The target is a DUF7480 domain-containing protein from Enterobacterales.

Target sequence: MHKFIIIPLVFLLSGCWHANDPRPVMVNADVSTNAGKLCVKAPDVSDDEYILYVDLFDYKEQKDIATIDFSANPVKLDEKNCLPSPDIQYEVNGKYAYRASTVLQKKQAKKINPHRRTIMATFFIKEVNGEKQAVDALNM

Starting nanobody, numbered sequentially along the chain: QLQLVESGGGLVQAGGSMRLSCAASGSGLMFWTGWHRQAPGKQRELVAAIFDGSTYYDDSVKGRFTISRDNTKNTVYLQMNSLKVEDTAVYYCARHFGINSDPDYWGQGTQVTVSS

Folding the sequences together gives this model.
């Protein structure tokens, strides 16, 4: 008679907070310069996604250099267009982060989480042929 | 620039309550404001955060701690109830643009000591 020892399968329990986690999804965006202006394009735009805030952070100065609050009149995302950006002068060799906070309004109304994204692009400013250009600095 | 100042720390007996405050001043929005704590010899850990009606709690404090914000005072509060000795740490206020991004601004920290 062979005695079999049954080893109980240990199930990994996911926490309840992960099932309804309100934390925004963080995504990296493409950054470029178009006609001398910063162009950030969001990936995988939802059809009901709106921008609430845009922030431009200076890594050298460790401070916000511009913030746009759209929360009273949110701007609909369109994957074909550049996101709204502050019209500021960048310094050559500066390092910046463009950051946008967004909401998926239908998910928010239904209290389905997550219903927010943080769209981020980290970039350097280089001068090429007398013109300032944004160069992706992801993972820098 | 945005500055964050913590207050309200001190000594409390286990099972007691304490409220921490994080007052923001200067220019800049608070976005996600998080409470982090660092116990001796431990890494700093996010405990709770709040932005625009949304809250996050670490499992170790869920049900005992409550984060709230008073927009008229530009102040975030951490109400800590049913305190345990393992809650002893320096508590730091921090601003994140997104909760999963690194904090941009830090406060100086306030000591919380829970005695048995």
């Amino acid at each position: 008679m062979h005695k079999f020892i049954i080893i109980p399968l240990v199930f990994l329990l996911s926490g309840c907070w992960h099932a309804n986690d309100p934390r925004p999804v963080m995504v990296n965006a493409d950054v470029s310069t178009n006609a001398g202006k910063l162009c950030v394009k969001a990936p995988d735009v939802s059809d009901d996604e709106y921008i609430l805030y845009v922030d431009l952070f200076d890594y050298k100065e460790q401070k916000d250099i511009a913030t746009i609050d759209f929360s009273a009149n949110p701007v609909k995302l369109d994957e074909k267009n550049c996101l709204p950006s502050p019209d500021i002068q960048y310094e050559v060799n500066g390092k910046y982060a463009y950051r946008a906070s967004t909401v998926l309004q239908k998910k928010q109304a239904k209290k389905i989480n997550p219903h927010r994204r943080t769209i981020m692009a980290t970039f350097f400013i280089k001068e090429v042929n007398g013109e300032k250009q944004a160069v992706d600095a992801l993972n820098m | 620039q945005l500055q964050l100042v913590e207050s309200g720390g001190g000594l409390v007996q286990a099972g007691g309550s304490m409220r921490l405050s994080c007052a923001a001043s200067g220019s800049g929005l608070m976005f996600w404001t998080g409470w982090h704590r660092q116990a001796p010899g431990k890494q700093r850990e996010l405990v709770a955060a709040i932005f625009d009606g949304s809250t996050y709690y670490d499992d170790s404090v869920k049900g005992r701690f409550t984060i709230s914000r008073d927009n008229t005072k530009n102040t975030v509060y951490l109400q800590m109830n049913s305190l345990k000795v393992e809650d002893t740490a320096v508590y730091y206020c921090a601003r994140h643009f997104g909760i999963n991004s690194d904090p941009d601004y830090w406060g100086q920290g306030t000591q919380v000591t829970v005695s048995s």

Every structure and effect on binding described here is a computed prediction, not a measurement.

## Design 1: F51M/R95T

Is F51M/R95T likely to strengthen binding? No, it is predicted to weaken it greatly. In the starting binder, F51 in CDR2 rests against target Y53, and R95 in CDR3 forms a salt bridge with target D64, though close to the positive target R99. The variant has no reliable placement, and either substitution could be responsible.

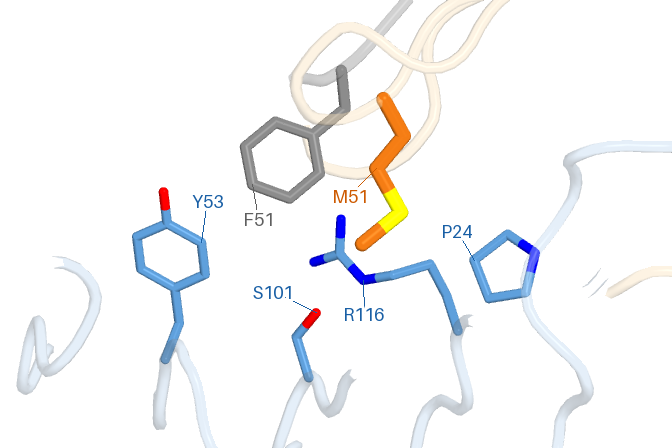
F51M near target P24, Y53, S101 and R116, with the old side chain gray, the new one orange and target residues blue. In every panel, a dashed line is a polar contact in that particular model; the text counts only contacts that most of the models share.

## Design 2: L29I/N100D

Would L29I/N100D hurt the binder's grip? No, the predicted grip improves, and this becomes the running best. In CDR1, I29 meets target Y53 and T67 as leucine does. In CDR3, N100 touches target M26 and hydrogen-bonds to the backbone of target P24, whereas D100 only grazes these and target R23. A negative charge may suit that arginine, but the contacts do not explain the gain or show which substitution supplies it.

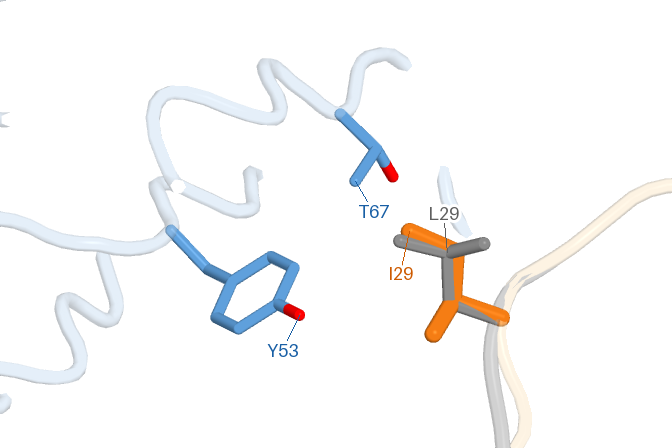
L29I beside target Y53 and T67.

## Design 3: F97E/Y105N

Does F97E/Y105N give the target a stronger partner than the running best? No, a far weaker one is predicted, with no dependable pose. In CDR3, F97 lies across the target's strands at D55, R99, A100, S101 and T118, while Y105 touches target K63 and hydrogen-bonds to target D64. Smaller polar residues probably cover these surfaces poorly, though their effects cannot be separated.

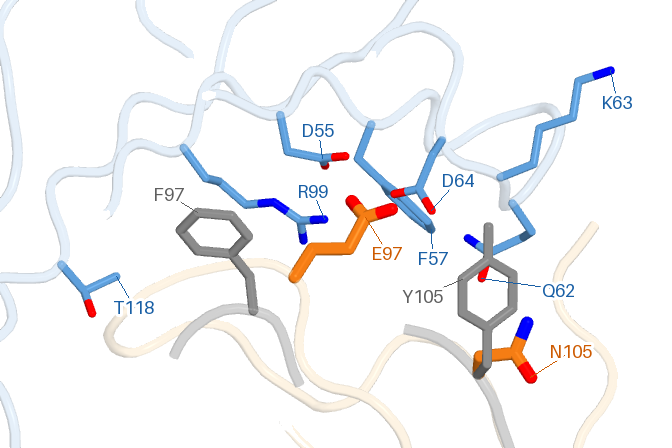
F97E/Y105N laid onto the earlier pose, near target D55, K63, D64, R99 and T118.

## Design 4: I29F/F97V

Is I29F/F97V likely to tighten binding? No, it is expected to loosen it sharply, and the binder's position becomes uncertain. A ring at binder position 29 might crowd target Y53 and T67, or valine at 97 might leave the patch around target A100 uncovered.

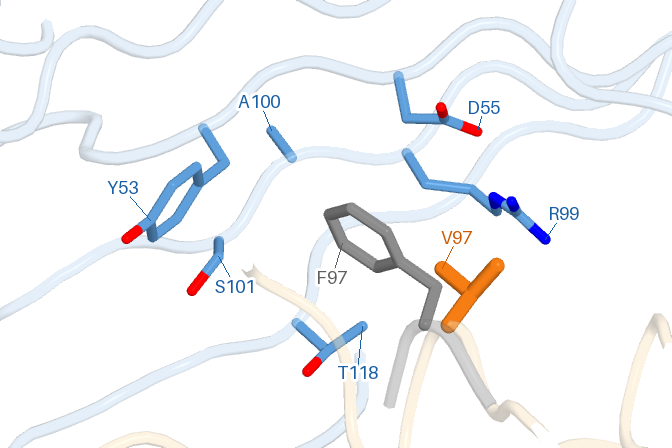
F97V laid onto the earlier pose, near target D55, R99, A100, S101 and T118.

## Design 5: G98N

Would G98N loosen the binder's hold? No, it is predicted to improve it, and N98 joins the running best. Glycine at this CDR3 position hardly reaches target T118. Asparagine sits against target M26 and T118 and hydrogen-bonds to the latter, so it probably fills unused space while supplying a polar partner.

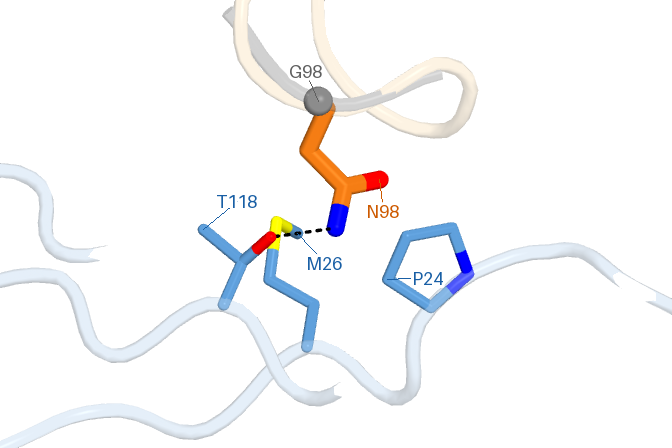
G98N beside target P24, M26 and T118.

## Design 6: F31V

Does F31V make the binder a stronger partner? No, it is modelled as a much weaker one. F31 in CDR1 leans on target Y53, and with valine no convincing pose emerges. The short, branched side chain probably cannot replace a contact between aromatic rings.

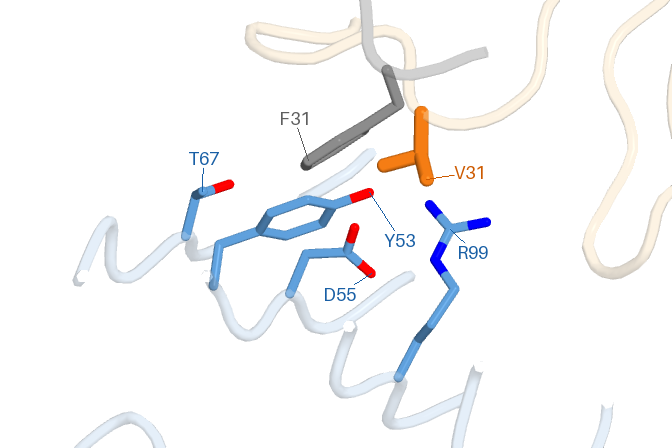
F31V near target Y53, D55, T67 and R99.

## Design 7: I99F

Is I99F likely to strengthen binding? No, predicted binding falls steeply. The binder's I99 in CDR3 lies against target R23. Phenylalanine also reaches target P24, but the hydrogen bond from binder N98 to target T118 disappears. The bulkier ring may win its contact by displacing its neighbor.

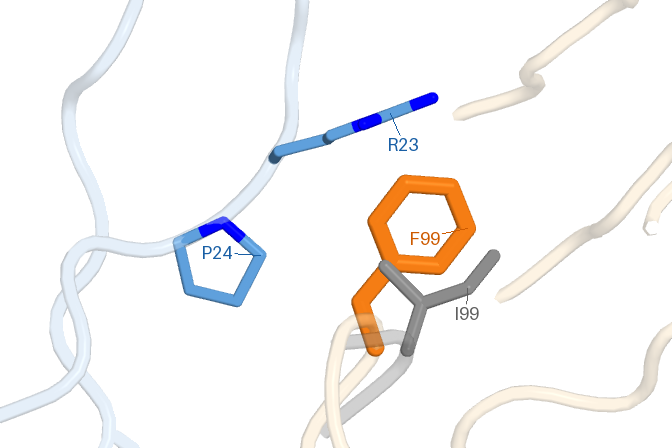
I99F beside target R23 and P24.

## Design 8: F97V

Would F97V alone hurt the grip? Yes, it is expected to weaken it severely, leaving no trustworthy pose. This substitution is therefore damaging even without I29F. Valine is hydrophobic, but seems too small to span the target surface from D55 to T118 as phenylalanine does.

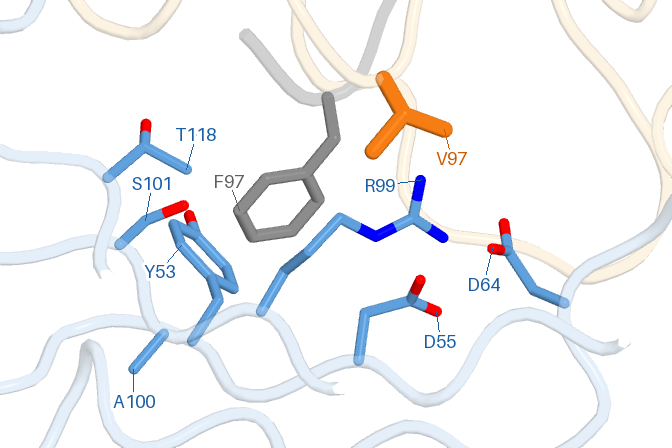
F97V near target D55, R99, A100, S101 and T118.

## Design 9: R95K/Y105F

Does R95K/Y105F offer the target a stronger partner? No, a weaker one is predicted, in a different pose. Binder K95 has no lasting contact in place of arginine's salt bridge to target D64. Binder F105, lacking tyrosine's hydroxyl, leaves target K63 and D64 for F57, Y59 and Q62. Both substitutions look conservative, yet the pair gives up these polar links to D64, which may explain the decline.

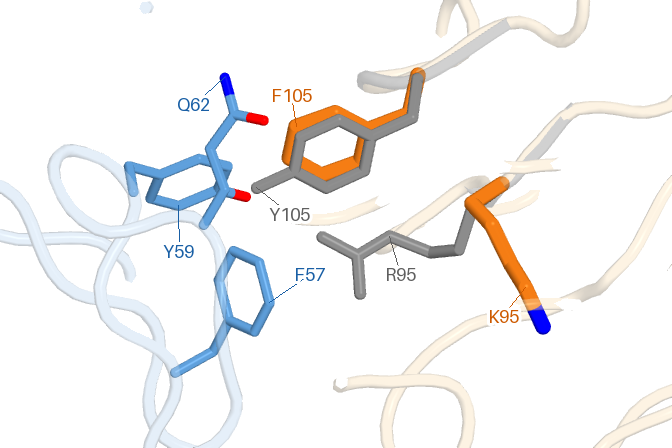
R95K/Y105F near target F57, Y59 and Q62, with the old binder laid onto the new pose.

## Design 10: F97L

Is F97L likely to improve binding? No, computed binding is much weaker, and the binder cannot be placed with confidence. Leucine is closer to phenylalanine in size than valine is, yet also falls short. The patch around target R99, A100 and S101 appears to need a broad, flat ring.

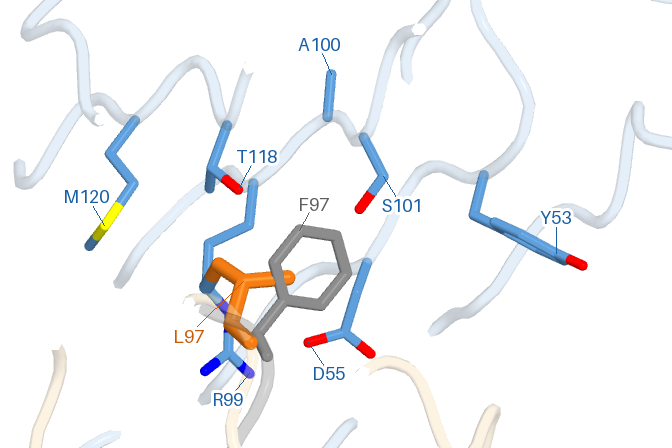
F97L near target D55, R99, A100, S101, T118 and M120.

## Design 11: Y105L

Would Y105L weaken the binder's hold? Yes, the predicted loss is large. Binder Y105 hydrogen-bonds to both the backbone and side chain of target D64, whereas leucine finds no stable contact. The pose shifts, binder F97 leaves target S101, and binder N98 loses its hydrogen bond to target T118. Tyrosine thus seems to help position CDR3 as a whole.

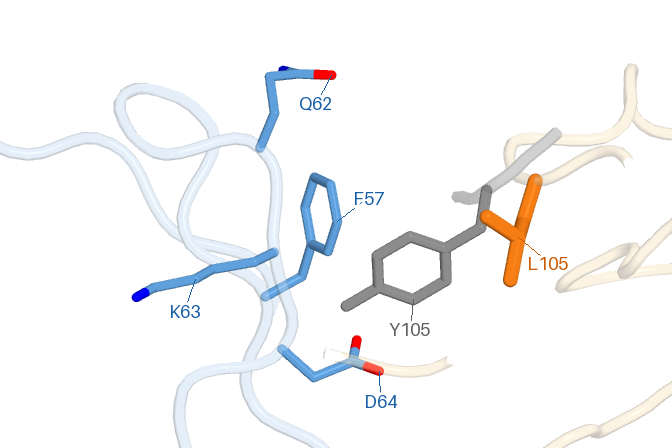
Y105L near target F57, Q62, K63 and D64.

## Design 12: R95Y

Does R95Y make a stronger partner than the running best? No, a far weaker one is expected. Tyrosine trades the salt bridge with target D64 for a hydrogen bond to target R99, and the pose shifts. Binder F51 and D52 find new contacts, but binder I29 and F51 leave target Y53, and binder F97 leaves target D55. The salt bridge seems worth more than relief from the nearby like charge.

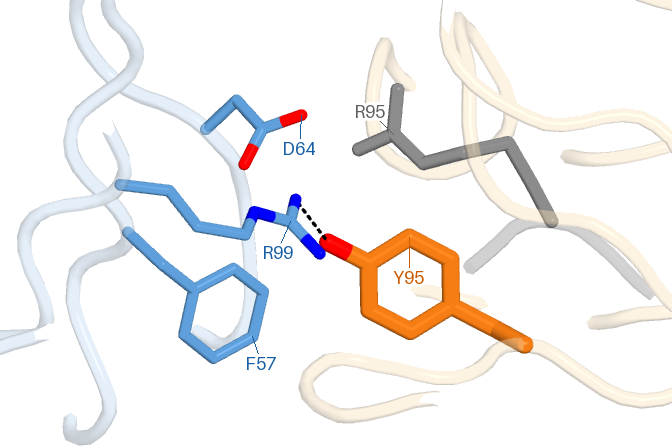
R95Y near target F57, D64 and R99.

## Design 13: N98Y

Is N98Y likely to strengthen binding? No, it is predicted to weaken it. Tyrosine still touches target M26 and T118 but makes no hydrogen bond to T118. Elsewhere, binder F31 gains contact with target D55, while binder Y56 loses target R23. Asparagine's advantage probably lies in placing a polar group at a suitable distance.

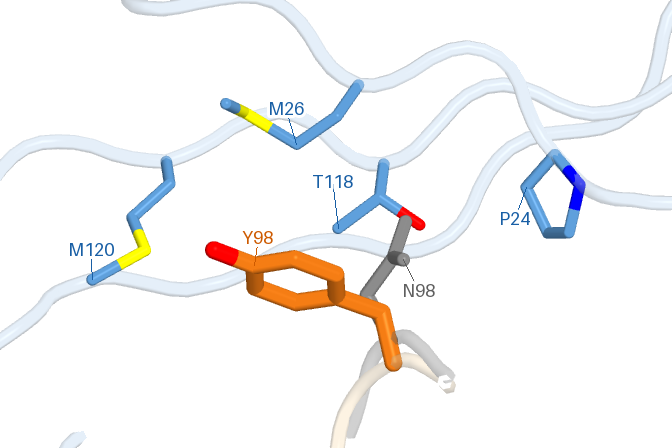
N98Y near target P24, M26, T118 and M120.

## Design 14: S54M

Would S54M hurt the binder's grip? No, the modelled grip improves, and M54 is carried into the running best. Serine at this CDR2 position only brushes target P22, whereas methionine settles against target P22 and R116. Binder D52 stops packing against R116 but keeps its salt bridge, and binder F31 gains target T67. The long, flexible side chain plausibly suits the proline ring and the arginine's nonpolar stem.

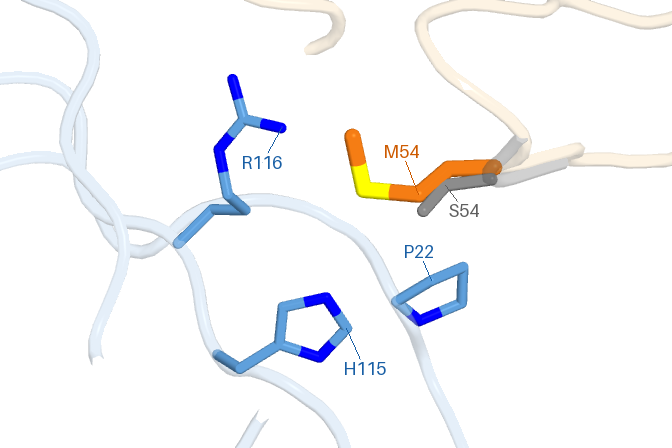
S54M beside target P22, H115 and R116.

## Design 15: F31L

Does F31L give the target a stronger partner? No, a much weaker one is predicted, without a reliable pose. Binder F31 now contacts target Y53 and T67. Since neither leucine nor valine can stand in for it, the ring's shape probably matters beyond its hydrophobicity.

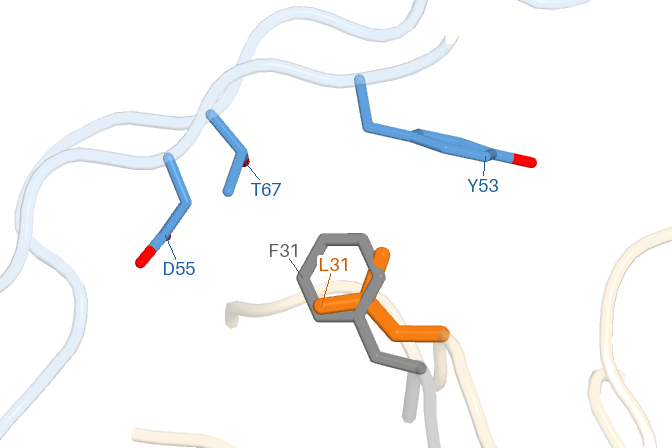
F31L near target Y53, D55 and T67.

## Design 16: D100H/Y105E

Is D100H/Y105E likely to tighten binding? No, it is expected to weaken it greatly, and the placement is uncertain. In the running best, binder D100 forms a salt bridge with target R23, which histidine cannot reproduce. Glutamate at binder position 105 would also bring a negative charge toward target D64. Either change could contribute.

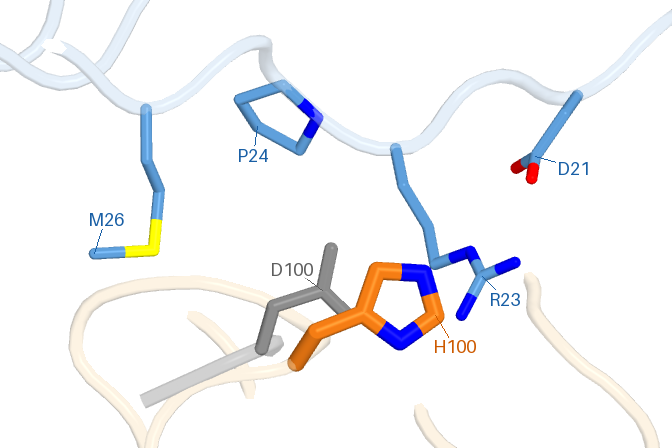
D100H laid onto the earlier pose, near target D21, R23, P24 and M26.

## Design 17: F97Q/I99D

Would F97Q/I99D loosen the hold? Yes, predicted binding drops sharply, with no credible pose. Glutamine removes the ring lying on the target's strands, and aspartate replaces the nonpolar contact with target R23. Any attraction to that arginine is apparently insufficient, though each substitution's share of the loss is unknown.

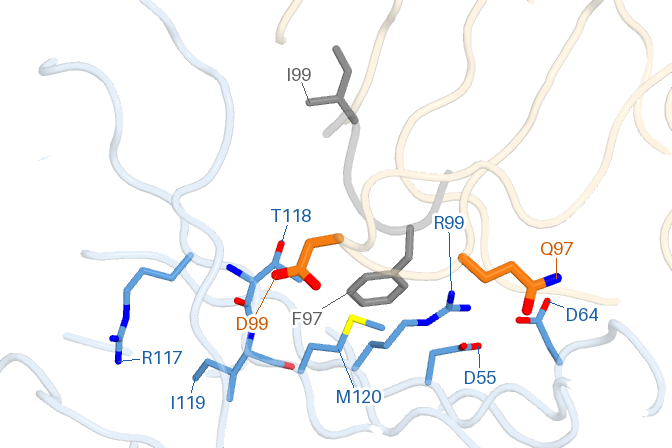
F97Q/I99D laid onto the earlier pose, near target D55, D64, R99 and T118.

## Design 18: N98G/I99F

Does N98G/I99F yield a stronger partner than the running best? No, the prediction is for a far weaker one. Binder G98 loses target M26 and the hydrogen bond to target T118. Binder F99 keeps target R23 and adds P24, but binder D100 loses its salt bridge and binder F31 leaves target T67. The result agrees with the earlier single substitutions, which favor asparagine at 98 and isoleucine at 99.

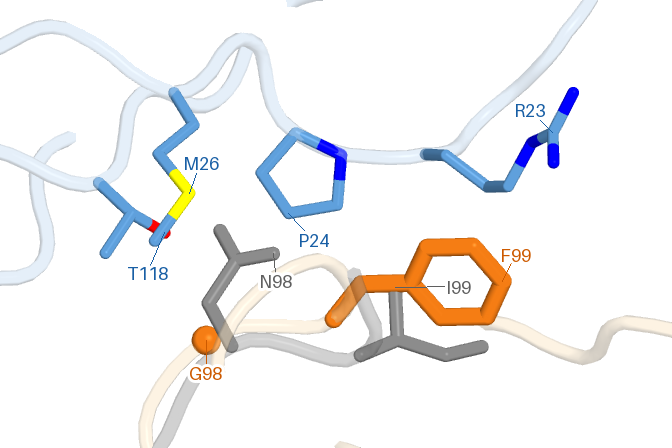
N98G/I99F near target R23, P24, M26 and T118.

## What the predictions favor

The best design overall is design 14, which carries L29I/S54M/G98N/N100D. It is predicted to bind far better than the start, with a confidently modelled interface.

Its sequence: QLQLVESGGGLVQAGGSMRLSCAASGSGIMFWTGWHRQAPGKQRELVAAIFDGMTYYDDSVKGRFTISRDNTKNTVYLQMNSLKVEDTAVYYCARHFNIDSDPDYWGQGTQVTVSS

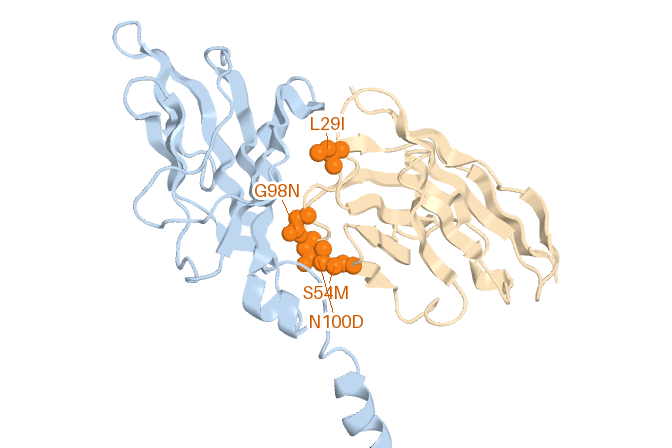
The whole final complex, with the target pale blue, the binder pale orange and the side chains that differ from the start as orange spheres.

The predictions favor aromatic side chains on the target's strands: binder F97 across the patch around target A100, and binder F31 against target Y53, which binder I29 and F51 also touch. At target D64, they favor a salt bridge from binder R95 and hydrogen bonds from binder Y105. Binder position 98 does best with a compact hydrogen-bonding side chain, asparagine, facing target T118.

Along the target's P22 to P24 loop, they favor a long nonpolar residue at binder position 54 and isoleucine at 99. The best design also pairs binder D52, D100 and D104 with target R116, R23 and R99, respectively, although none of these salt bridges is tested alone.

The predictions argue against aliphatic replacements at binder positions 31, 97 and 105, bulky rings at 98 and 99, and substitutions that give up the polar links to target D64, even when new contacts appear in exchange.